Substitutions in a nanobody designed against ribonuclease 3

Target, ribonuclease 3 from Alphaproteobacteria: MTFSALTKAEIGKLEQLLNHRFGDHQLLLRALTHASAVPKGPSYERLEFVGDRVLGLVLAEFFYQSCQSDDEGALSTRLHAAARQPTLAQVAQQLDIAPLVRVQTGIKAATNDSVMSDVMESLLAALYLDGGLEKVQQFVVAHWPLHIGAISQTEKDAKSRLQELAMKRGLALPRYRLISRSGADHEPVMVYGVEVEGFTEQQATGTSRKQAQQMAAAQLIDVMTVTGAGTSYDSARERNGSE

Starting nanobody, numbered sequentially along the chain: QVQLVESGGGSVQAGGSLRLSCAASGNLSGVLIFGWFRQAPGKEREGVAALVTVFSITYYADSVKGRFTVSLDNAKNTVYLQMNSLKPEDTALYYCAASKSLYGRLPLDPDLYGYWGQGTQVTVSA

The two are predicted to dock like this:
């Protein structure tokens, strides 16, 4: 039973977005149908169940292969970030899926992250069932913000990252100092410096001690990763490619 | 540091074939995509083909689809570009490139890539 059948234009848009010519357009329509549109008919929930697992498989394999030094806990953290509702909703919004979703008259799918997330999963399921796992792999690589695992790494504050970098290279711990404090009491302007042995001190401005120190640490991390002094086992060698 | 060294360029008559090789060395941990680019005299560098190392997903410019094939030999850390049915318009300096990121840029956009080879010349005679 098909209510609000997909138009040729809608099918064309979906096939372009999913990079797949569907054999079963009813499956595609079901993936886009919220329960509010079909109170006693088939909607996307069973597809969402499948899509959640297919996405998880694709992301797990992706991180397993791309993050070979991560332990299982780190891999799980990356997977969770990439598969959570905000990420799915973001992908669905970037692809402009909302106008295609079948909902009860008066409901705005585009303003409901839960519906957008569910539809994204059900579309992945439809793609998997009609086109196979390789199609889902291609879609995820093309459209997912694959920096989600890196976001988990970057959520660690710059002070912590700098300390870890110094320790990894066998250097003394970073040292912070207040350079200046100015401005109104309720809007202070603070300048902090940070130094690590062998590198030029970096200074940064912030509206608090924590902000200024974080900014200075981030700058020193950049310097330590670019200048070469103490950055690698072979930092004393000059020639690129001599290794 | 990622070092990329191309080889296999040369001269060939239209309709012929060449296989380019790109030997990758150095710290390859985290390399997610390899790309082949080309630059003809007086033109901007353009993407030709790319291969994502995870799942071995490939991308091709429309001008080369069906004629060119990109592949990766993980054991040798070598990326290949098999170029068949070559045309004079394929004449260019060909570059191998690599990136440790897939986000924010299309696979055939040179700005995605942080590591580049020196290039190998391909010349196709009419």
């Amino acid at each position: 039973m098909t209510f609000s059948a997909l138009t040729k234009a809608e099918i064309g848009k979906l096939e372009q977005l999913l990079n797949h010519r569907f054999g079963d357009h009813q499956l595609l329509l079901r993936a886009l149908t919220h329960a509010s549109a079909v109170p006693k008919g088939p909607s996307y929930e069973r597809l969402e169940f499948v899509g959640d697992r297919v996405l998880g498989l694709v992301l797990a394999e992706f991180f397993y292969q791309s993050c070979q030094s991560d332990d299982e806990g780190a891999l799980s953290t990356r997977l969770h970030a990439a598969a959570r509702q905000p990420t799915l909703a973001q992908v669905a919004q970037q692809l402009d899926i909302a106008p295609l979703v079948r909902v009860q008259t008066g409901i705005k799918a585009a303003t409901n992250d839960s519906v957008m997330s569910d539809v994204m999963e059900s579309l992945l399921a439809a793609l998997y069932l009609d086109g196979g796992l390789e199609k889902v792999q291609q879609f995820v690589v093309a459209h997912w913000p694959l920096h989600i695992g890196a976001i988990s790494q970057t959520e660690k504050d710059a002070k912590s990252r700098l300390q870890e970098l110094a320790m990894k290279r066998g250097l003394a711990l970073p040292r912070y100092r207040l350079i200046s404090r100015s401005g109104a009491d309720h809007e202070p302007v603070m300048v902090y410096g940070v130094e690590v042995e062998g590198f030029t001190e970096q200074q940064a401005t912030g509206t608090s001690r924590k902000q200024a120190q974080q900014m200075a640490a981030a700058q020193l991390i950049d310097v330590m990763t670019v200048t070469g002094a103490g950055t690698s086992y072979d930092s004393a060698r000059e020639r690129n490619g001599s290794e | 540091q990622v070092q990329l060294v191309e080889s296999g360029g040369g001269s060939v008559q239209a309709g012929g074939s060449l296989r380019l090789s790109c030997a990758a060395s150095g710290n390859l941990s985290g390399v997610l995509i390899f790309g082949w680019f080309r630059q003809a005299p007086g033109k901007e560098r353009e993407g030709v083909a790319a291969l994502v190392t995870v799942f071995s997903i490939t991308y091709y410019a429309d001008s080369v689809k069906g004629r060119f094939t990109v592949s990766l030999d993980n054991a040798k850390n070598t990326v290949y570009l098999q170029m068949n049915s070559l045309k004079p318009e394929d004449t260019a300096l060909y570059y191998c490139a690599a990136s440790k990121s897939l986000y924010g840029r299309l696979p055939l956009d040179p700005d995605l890539y942080g590591y580049w080879g020196q290039g190998t010349q391909v010349t196709v005679s009419a």

All structures and changes in binding described here are computed predictions, not measurements.

(1) The binder receives tryptophan in place of Leu32, a CDR1 residue that grazes target Ser66. The variant's predicted grip neither tightens nor loosens appreciably, and the starting design remains the running best. In a shifted pose, the indole lies against target Phe62 and Val141, while binder Ile57 loses Val141. The gain and loss may offset each other.

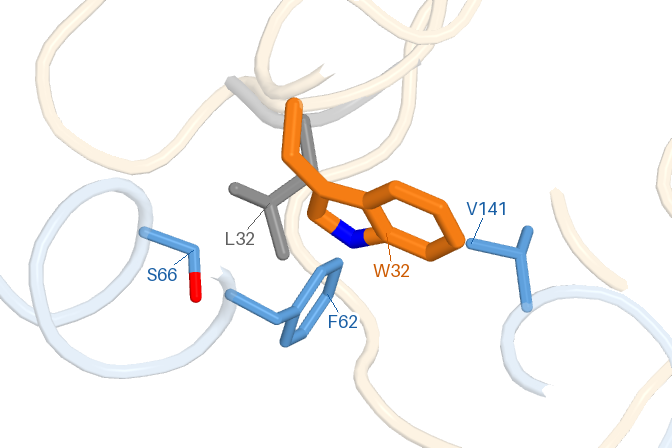
Tryptophan (orange) in place of Leu32 (gray), with target Phe62, Ser66 and Val141 in blue. In every panel, a dashed line is a polar contact in that particular model; the text follows the consensus of the predictions, so the two can differ.

(2) This design has arginine in place of both Leu32 and Phe55, and threonine in place of Tyr103. Leu32 skims target Ser66; Phe55, in CDR2, rests on the target's helical Val58, Glu61, Phe62, Gln137 and Val141; Tyr103, in CDR3, meets target loop residues Pro145 and His147. In predicted binding, the running best has a large advantage. No reliable pose emerges. A charge in the largely nonpolar site of Phe55 is a plausible cause, although no substitution is isolated.

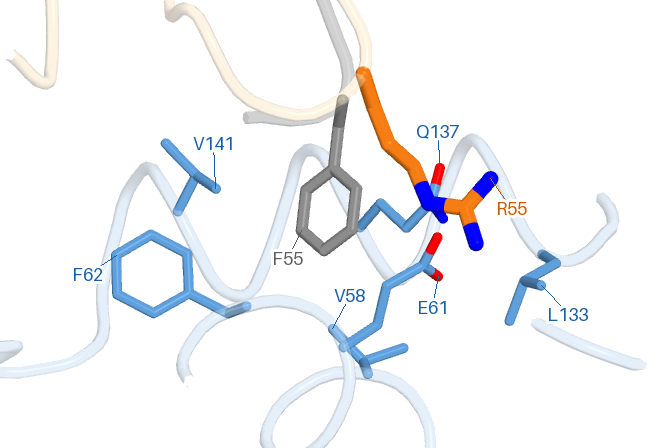
Arginine in place of Phe55, with target Val58, Glu61, Phe62, Gln137 and Val141.

(3) The substitutions are leucine in place of Ile33, alanine in place of Ser99, aspartate in place of Ser101 and serine in place of Tyr103. The first two positions lack steady contacts, Ser101 brushes target His147, and Tyr103 leans on target Pro145 and His147. The variant is predicted to bind about as well and is not kept. The pose moves, leaving Asp101 and Ser103 only glancing contacts along the target loop from Trp144 to His147. The tyrosine ring therefore seems dispensable.

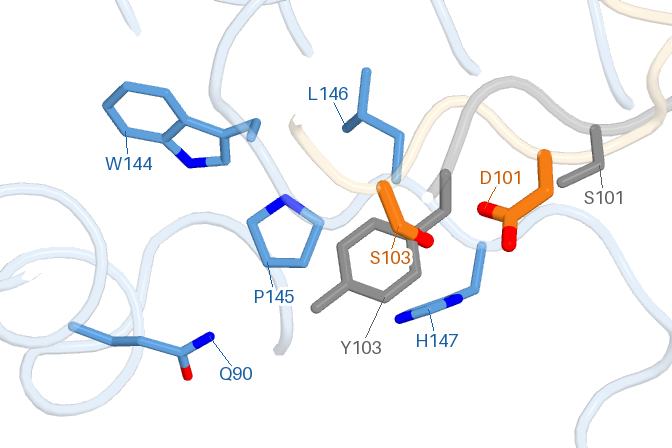
Serine in place of Tyr103 and aspartate in place of Ser101, with target Trp144 through His147.

(4) The binder takes phenylalanine in place of Gly30, lysine in place of Ile57, glycine in place of Ser101 and proline in place of Leu102. Gly30 and Ser101 lightly touch target Ser66 and His147, respectively; Ile57 sits on target Gln137, Gln138 and Val141, and Leu102 on target Phe62. The predicted grip loosens greatly, and the binder cannot be placed with confidence. Disrupted nonpolar packing or an altered CDR3 backbone could be responsible.

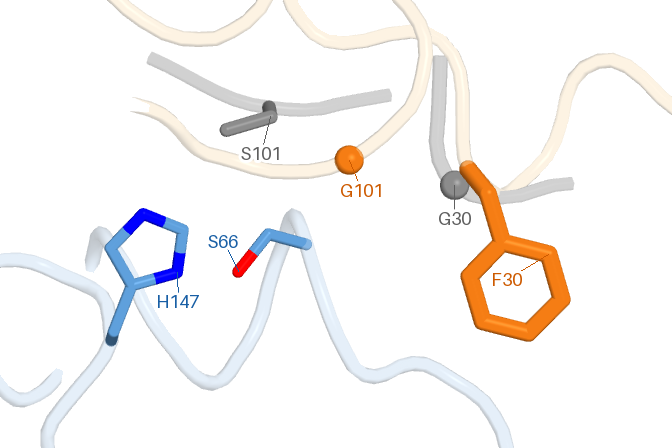
Phenylalanine in place of Gly30 and glycine in place of Ser101, with target Ser66 and His147.

(5) CDR2 receives isoleucine in place of Val52, proline in place of Phe55 and glutamine in place of Tyr59. Val52 contacts target Val141, Phe55 spans the helical patch around target Phe62 and Val141, and Tyr59 grazes target Val141 and Ala142. The computed binding comparison strongly favors the running best. The variant's pose is unresolved, but proline probably cannot cover the surface occupied by the phenyl ring.

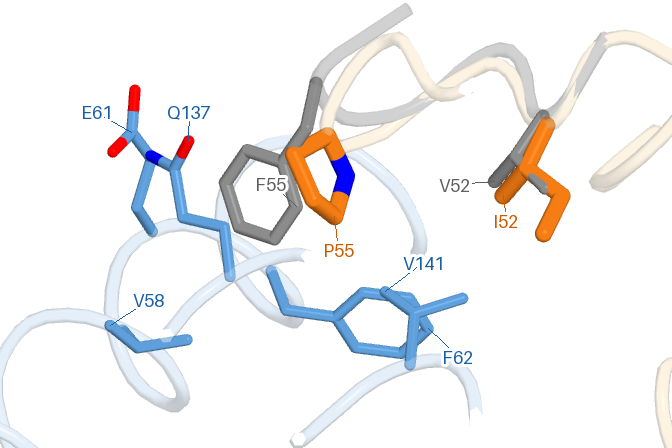
Proline in place of Phe55 and isoleucine in place of Val52, with target Val58, Phe62 and Val141.

(6) This design combines isoleucine in place of both Val52 and Tyr59, alanine in place of Phe55 and phenylalanine in place of Tyr103. The original CDR2 residues gather around target Val141, while Tyr103 meets target Pro145 and His147. Together the substitutions are predicted to make the nanobody bind far worse, with no dependable pose. Loss of the ring at position 55 is again a suspect, since alanine would leave its site mostly empty.

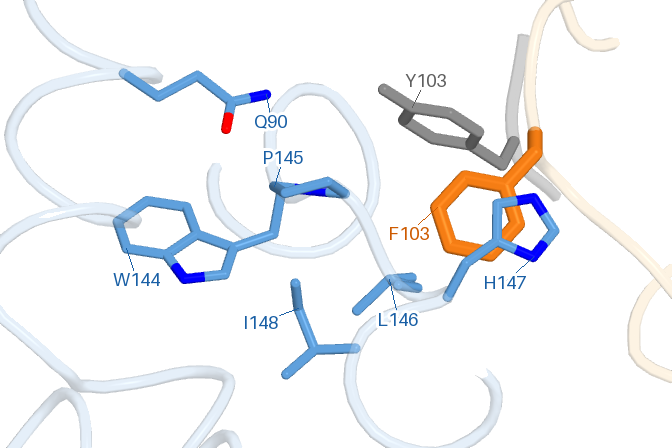
Phenylalanine in place of Tyr103, with target Trp144, Pro145 and His147.

(7) The binder has leucine in place of Val54 and histidine in place of both Tyr59 and Tyr103. Val54 nestles against target Phe62, Gln65 and Ser66; Tyr59 skims target Val141 and Ala142, and Tyr103 contacts target Pro145 and His147. The modelled grip loosens sharply. Leucine may crowd the valine's site, but without a credible pose there are no contacts to explain the result.

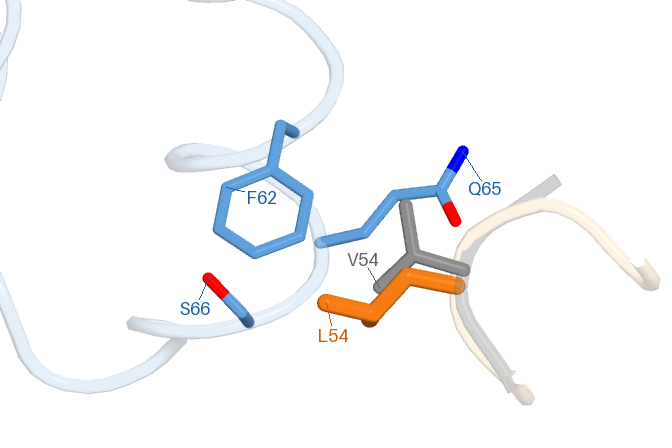
Leucine in place of Val54, with target Phe62, Gln65 and Ser66.

(8) The sole substitution is phenylalanine in place of Tyr103, which lies on target Pro145 and His147. Predicted binding is roughly a tie, so the running best stands. In a shifted pose, Phe103 keeps target Pro145 and reaches target Gln94, suggesting that the tyrosine hydroxyl contributes little.

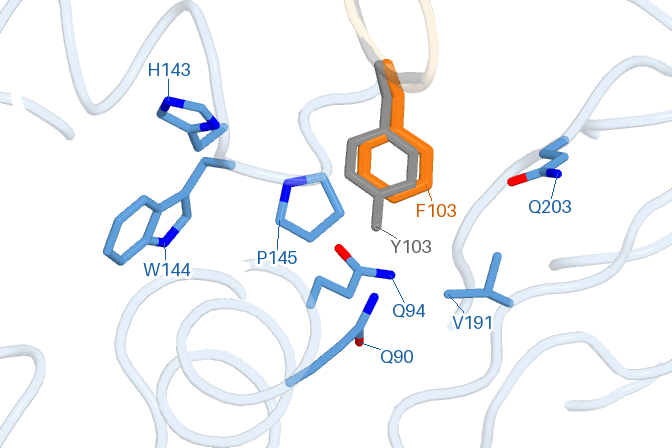
Phenylalanine in place of Tyr103, with target Gln94 and Pro145.

(9) This design has leucine in place of Tyr103, the neighbor of target Pro145 and His147. The substitution is predicted to make the nanobody bind better, and the variant becomes the running best. The binder repositions, with Leu103 against target Ala218. A branched aliphatic side chain may suit this arrangement better than a ring or a small polar group.

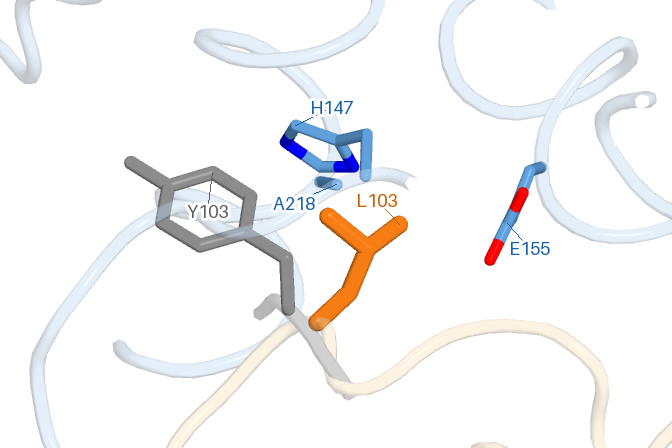
Leucine in place of Tyr103, with target His147, Glu155 and Ala218.

(10) The running best receives arginine in place of Phe55, whose ring covers target Val58, Glu61, Phe62, Gln137 and Val141. The predicted grip becomes far looser, and no trustworthy pose is found. Here the substitution acts alone. Despite the nearby target Glu61, the site appears to favor a hydrophobic ring over a charged group that is costly to strip of water.

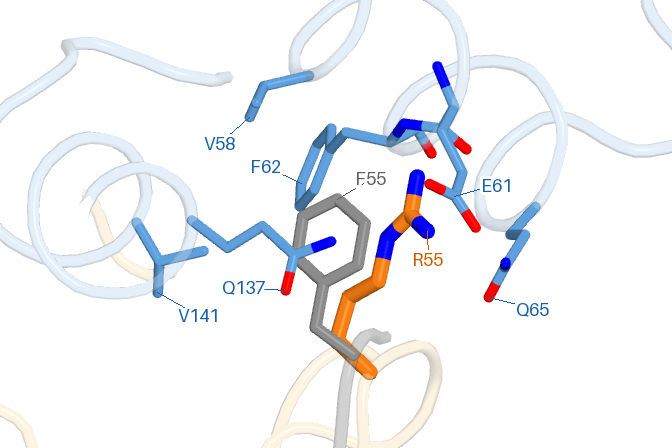
Arginine in place of Phe55, with target Val58, Glu61, Phe62 and Val141.

(11) The substitutions are leucine in place of Ile57, tyrosine in place of Asp111 and glutamine in place of Leu112. Ile57 contacts target Gln137, Gln138 and Val141; in CDR3, Asp111 grazes target Arg161 and Leu112 has no steady partner. The advantage in predicted binding goes to the variant, and all three are carried forward. Leu57 keeps the same partners, Tyr111 rests on target Thr200 and Val223, and Gln112 remains unengaged. As the pose shifts, the binder's Thr58 backbone hydrogen-bonds to target Gln138 and binder Arg45 meets target Tyr233, while binder Leu32 leaves target Phe62. The added contacts may explain the gain, which cannot be assigned to one substitution.

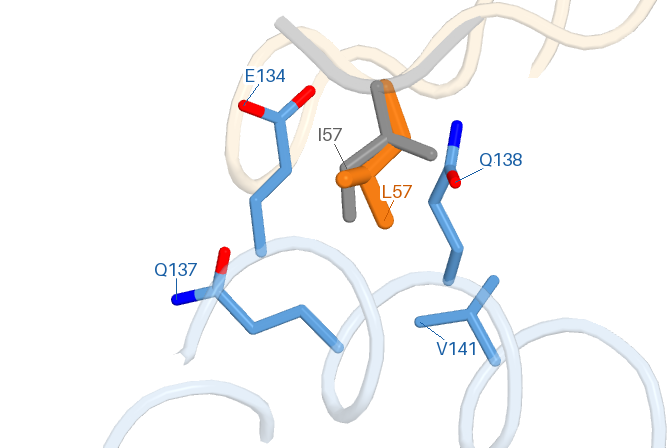
Leucine in place of Ile57, with target Gln137, Gln138 and Val141.

(12) The binder takes isoleucine in place of Leu57, serine in place of Leu106 and alanine in place of Gly114. Leu57 touches target Gln137, Gln138 and Val141; in CDR3, Leu106 presses on target Ala142 and Gly114 brushes target Val226. The variant is predicted to bind much worse. Ile57 retains the same partners, but Ser106 and Ala114 have no steady ones. Losing the Ala142 contact with nothing to replace it may be the main cost.

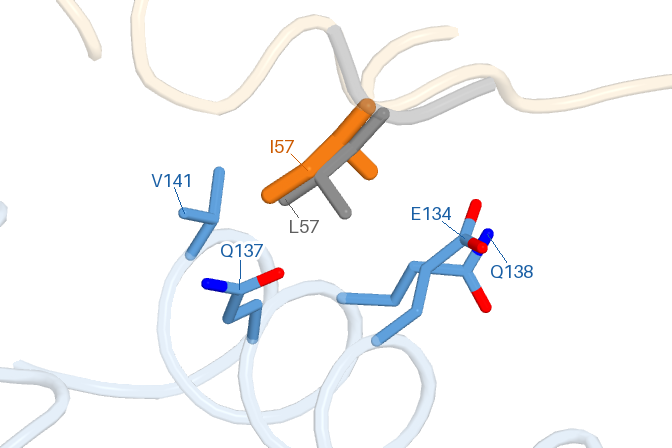
Isoleucine in place of Leu57, with target Gln137, Gln138 and Val141.

(13) This design has aspartate in place of Tyr59, glycine in place of Leu102, glutamine in place of Leu103 and valine in place of Leu106. Tyr59 hydrogen-bonds to the backbone of target Gln138, and the leucines contact target Phe62, Gln219 and Ala142, respectively. The computed grip loosens greatly. In the altered pose, Asp59 and Val106 disengage, Gly102 and Gln103 make only light contacts, and binder Thr58 loses its hydrogen bond. New contacts from binder Leu32 and Phe55 apparently cannot repay losses across CDR2 and CDR3.

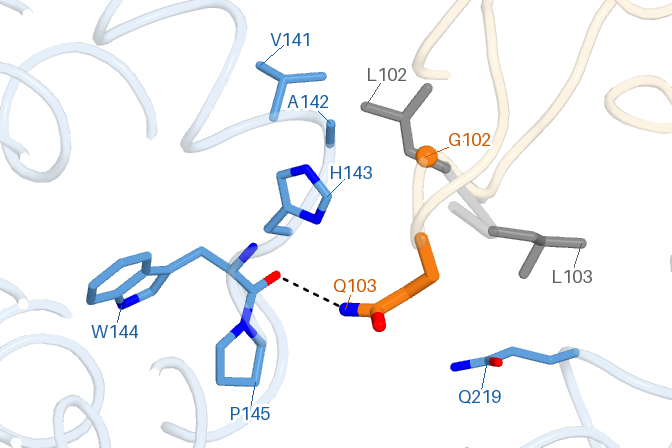
Glutamine in place of Leu103 and glycine in place of Leu102, with target Ala142, Trp144, Pro145 and Gln219.

(14) The binder receives tryptophan in place of Leu32, glutamate in place of Ser101, isoleucine in place of Arg105 and glycine in place of Leu106. Leu32 rests on target Ser66, Ser101 has no steady contact, Arg105 hydrogen-bonds to target Gln202, and Leu106 meets target Ala142. Predicted binding strongly favors the variant, which becomes the running best. In a new pose, Trp32 lies against target Phe62, Ser66 and Leu146, Glu101 meets target His147, and Ile105 grazes target Ala142. Binder Gly106 and Leu102 form backbone-to-backbone hydrogen bonds with target Ala142 and Leu146, respectively, while contacts with target Gln219 and Tyr233 disappear. Glycine may let CDR3 approach closely enough to pair with the target backbone. No substitution can be credited alone, and Trp32 by itself makes little difference in design 1.

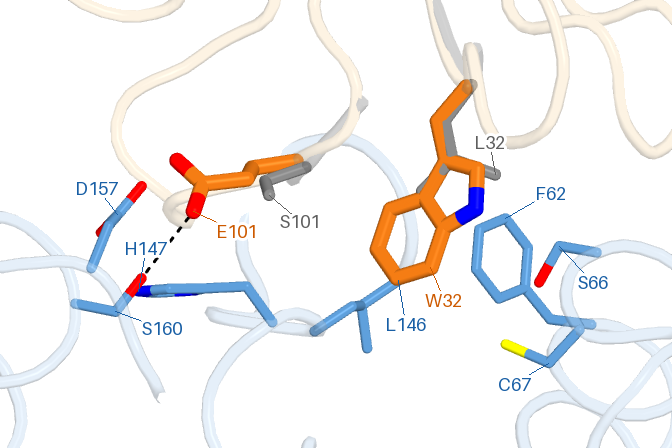
Tryptophan in place of Leu32 and glutamate in place of Ser101, with target Phe62, Ser66, Leu146 and His147.

(15) The substitutions are isoleucine in place of Leu57, methionine in place of both Leu103 and Gly104, and tryptophan in place of Gly114. Leu57 contacts target Gln137, Gln138 and Val141, Leu103 meets target His147, Gly104 pairs with the backbone of target Trp144, and Gly114 has no steady partner. The changes are predicted to make the nanobody bind far worse. As the pose moves, Ile57 loses target Gln137, Met103 and Trp114 only brush target Arg161, and Met104 trades the backbone bond for packing against target His143 and Pro145. Binder Thr58 and Tyr59 lose their hydrogen bonds to target Gln138. Bulk at position 104 may displace the binder, although the effects are not separable.

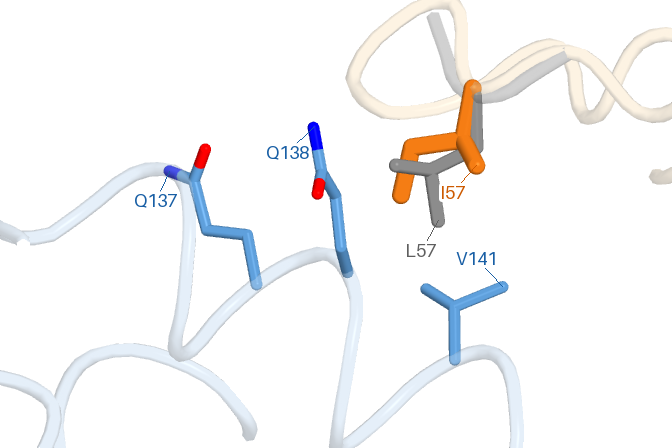
Isoleucine in place of Leu57, with target Gln137, Gln138 and Val141.

Design 14 is the best overall and is predicted to bind far better than the starting nanobody. It carries Trp32, Leu57, Glu101, Leu103, Ile105, Gly106, Tyr111 and Gln112.

Its sequence: QVQLVESGGGSVQAGGSLRLSCAASGNLSGVWIFGWFRQAPGKEREGVAALVTVFSLTYYADSVKGRFTVSLDNAKNTVYLQMNSLKPEDTALYYCAASKELLGIGPLDPYQYGYWGQGTQVTVSA

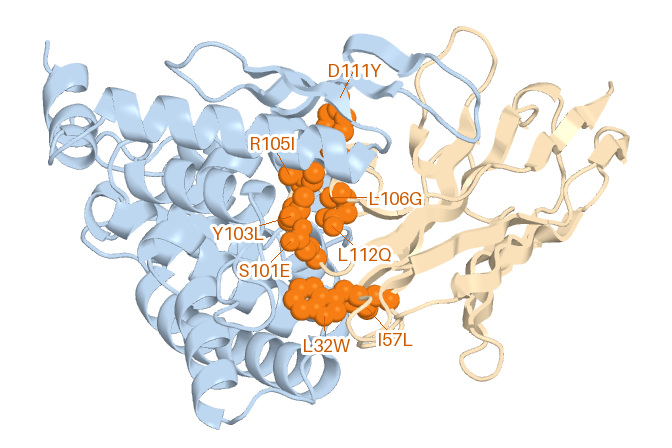
The final complex, with the target pale blue, the binder pale orange and side chains that differ from the start as orange spheres.

The predictions favor a binder that covers the helical surface around target Phe62 and Val141 with nonpolar side chains: aromatic Phe55 and Trp32, and aliphatic Val52, Val54, Leu57 and Leu102. Beside these, binder Tyr59 and the Thr58 backbone hydrogen-bond to target Gln138. They also favor a CDR3 that follows the target from Ala142 to His147, pairing backbones through binder Leu102, Gly104 and Gly106, with binder Glu101 and Leu103 against target His147 and binder Pro107 against target Ala142. Only the preferences for Phe55 and Leu103 rest on single substitutions.

The predictions most clearly disfavor arginine at binder position 55. On the weaker evidence of combined substitutions, they also argue against proline or alanine there, proline or glycine at 102, bulk at 104, and changes at 106 that give up contact with target Ala142.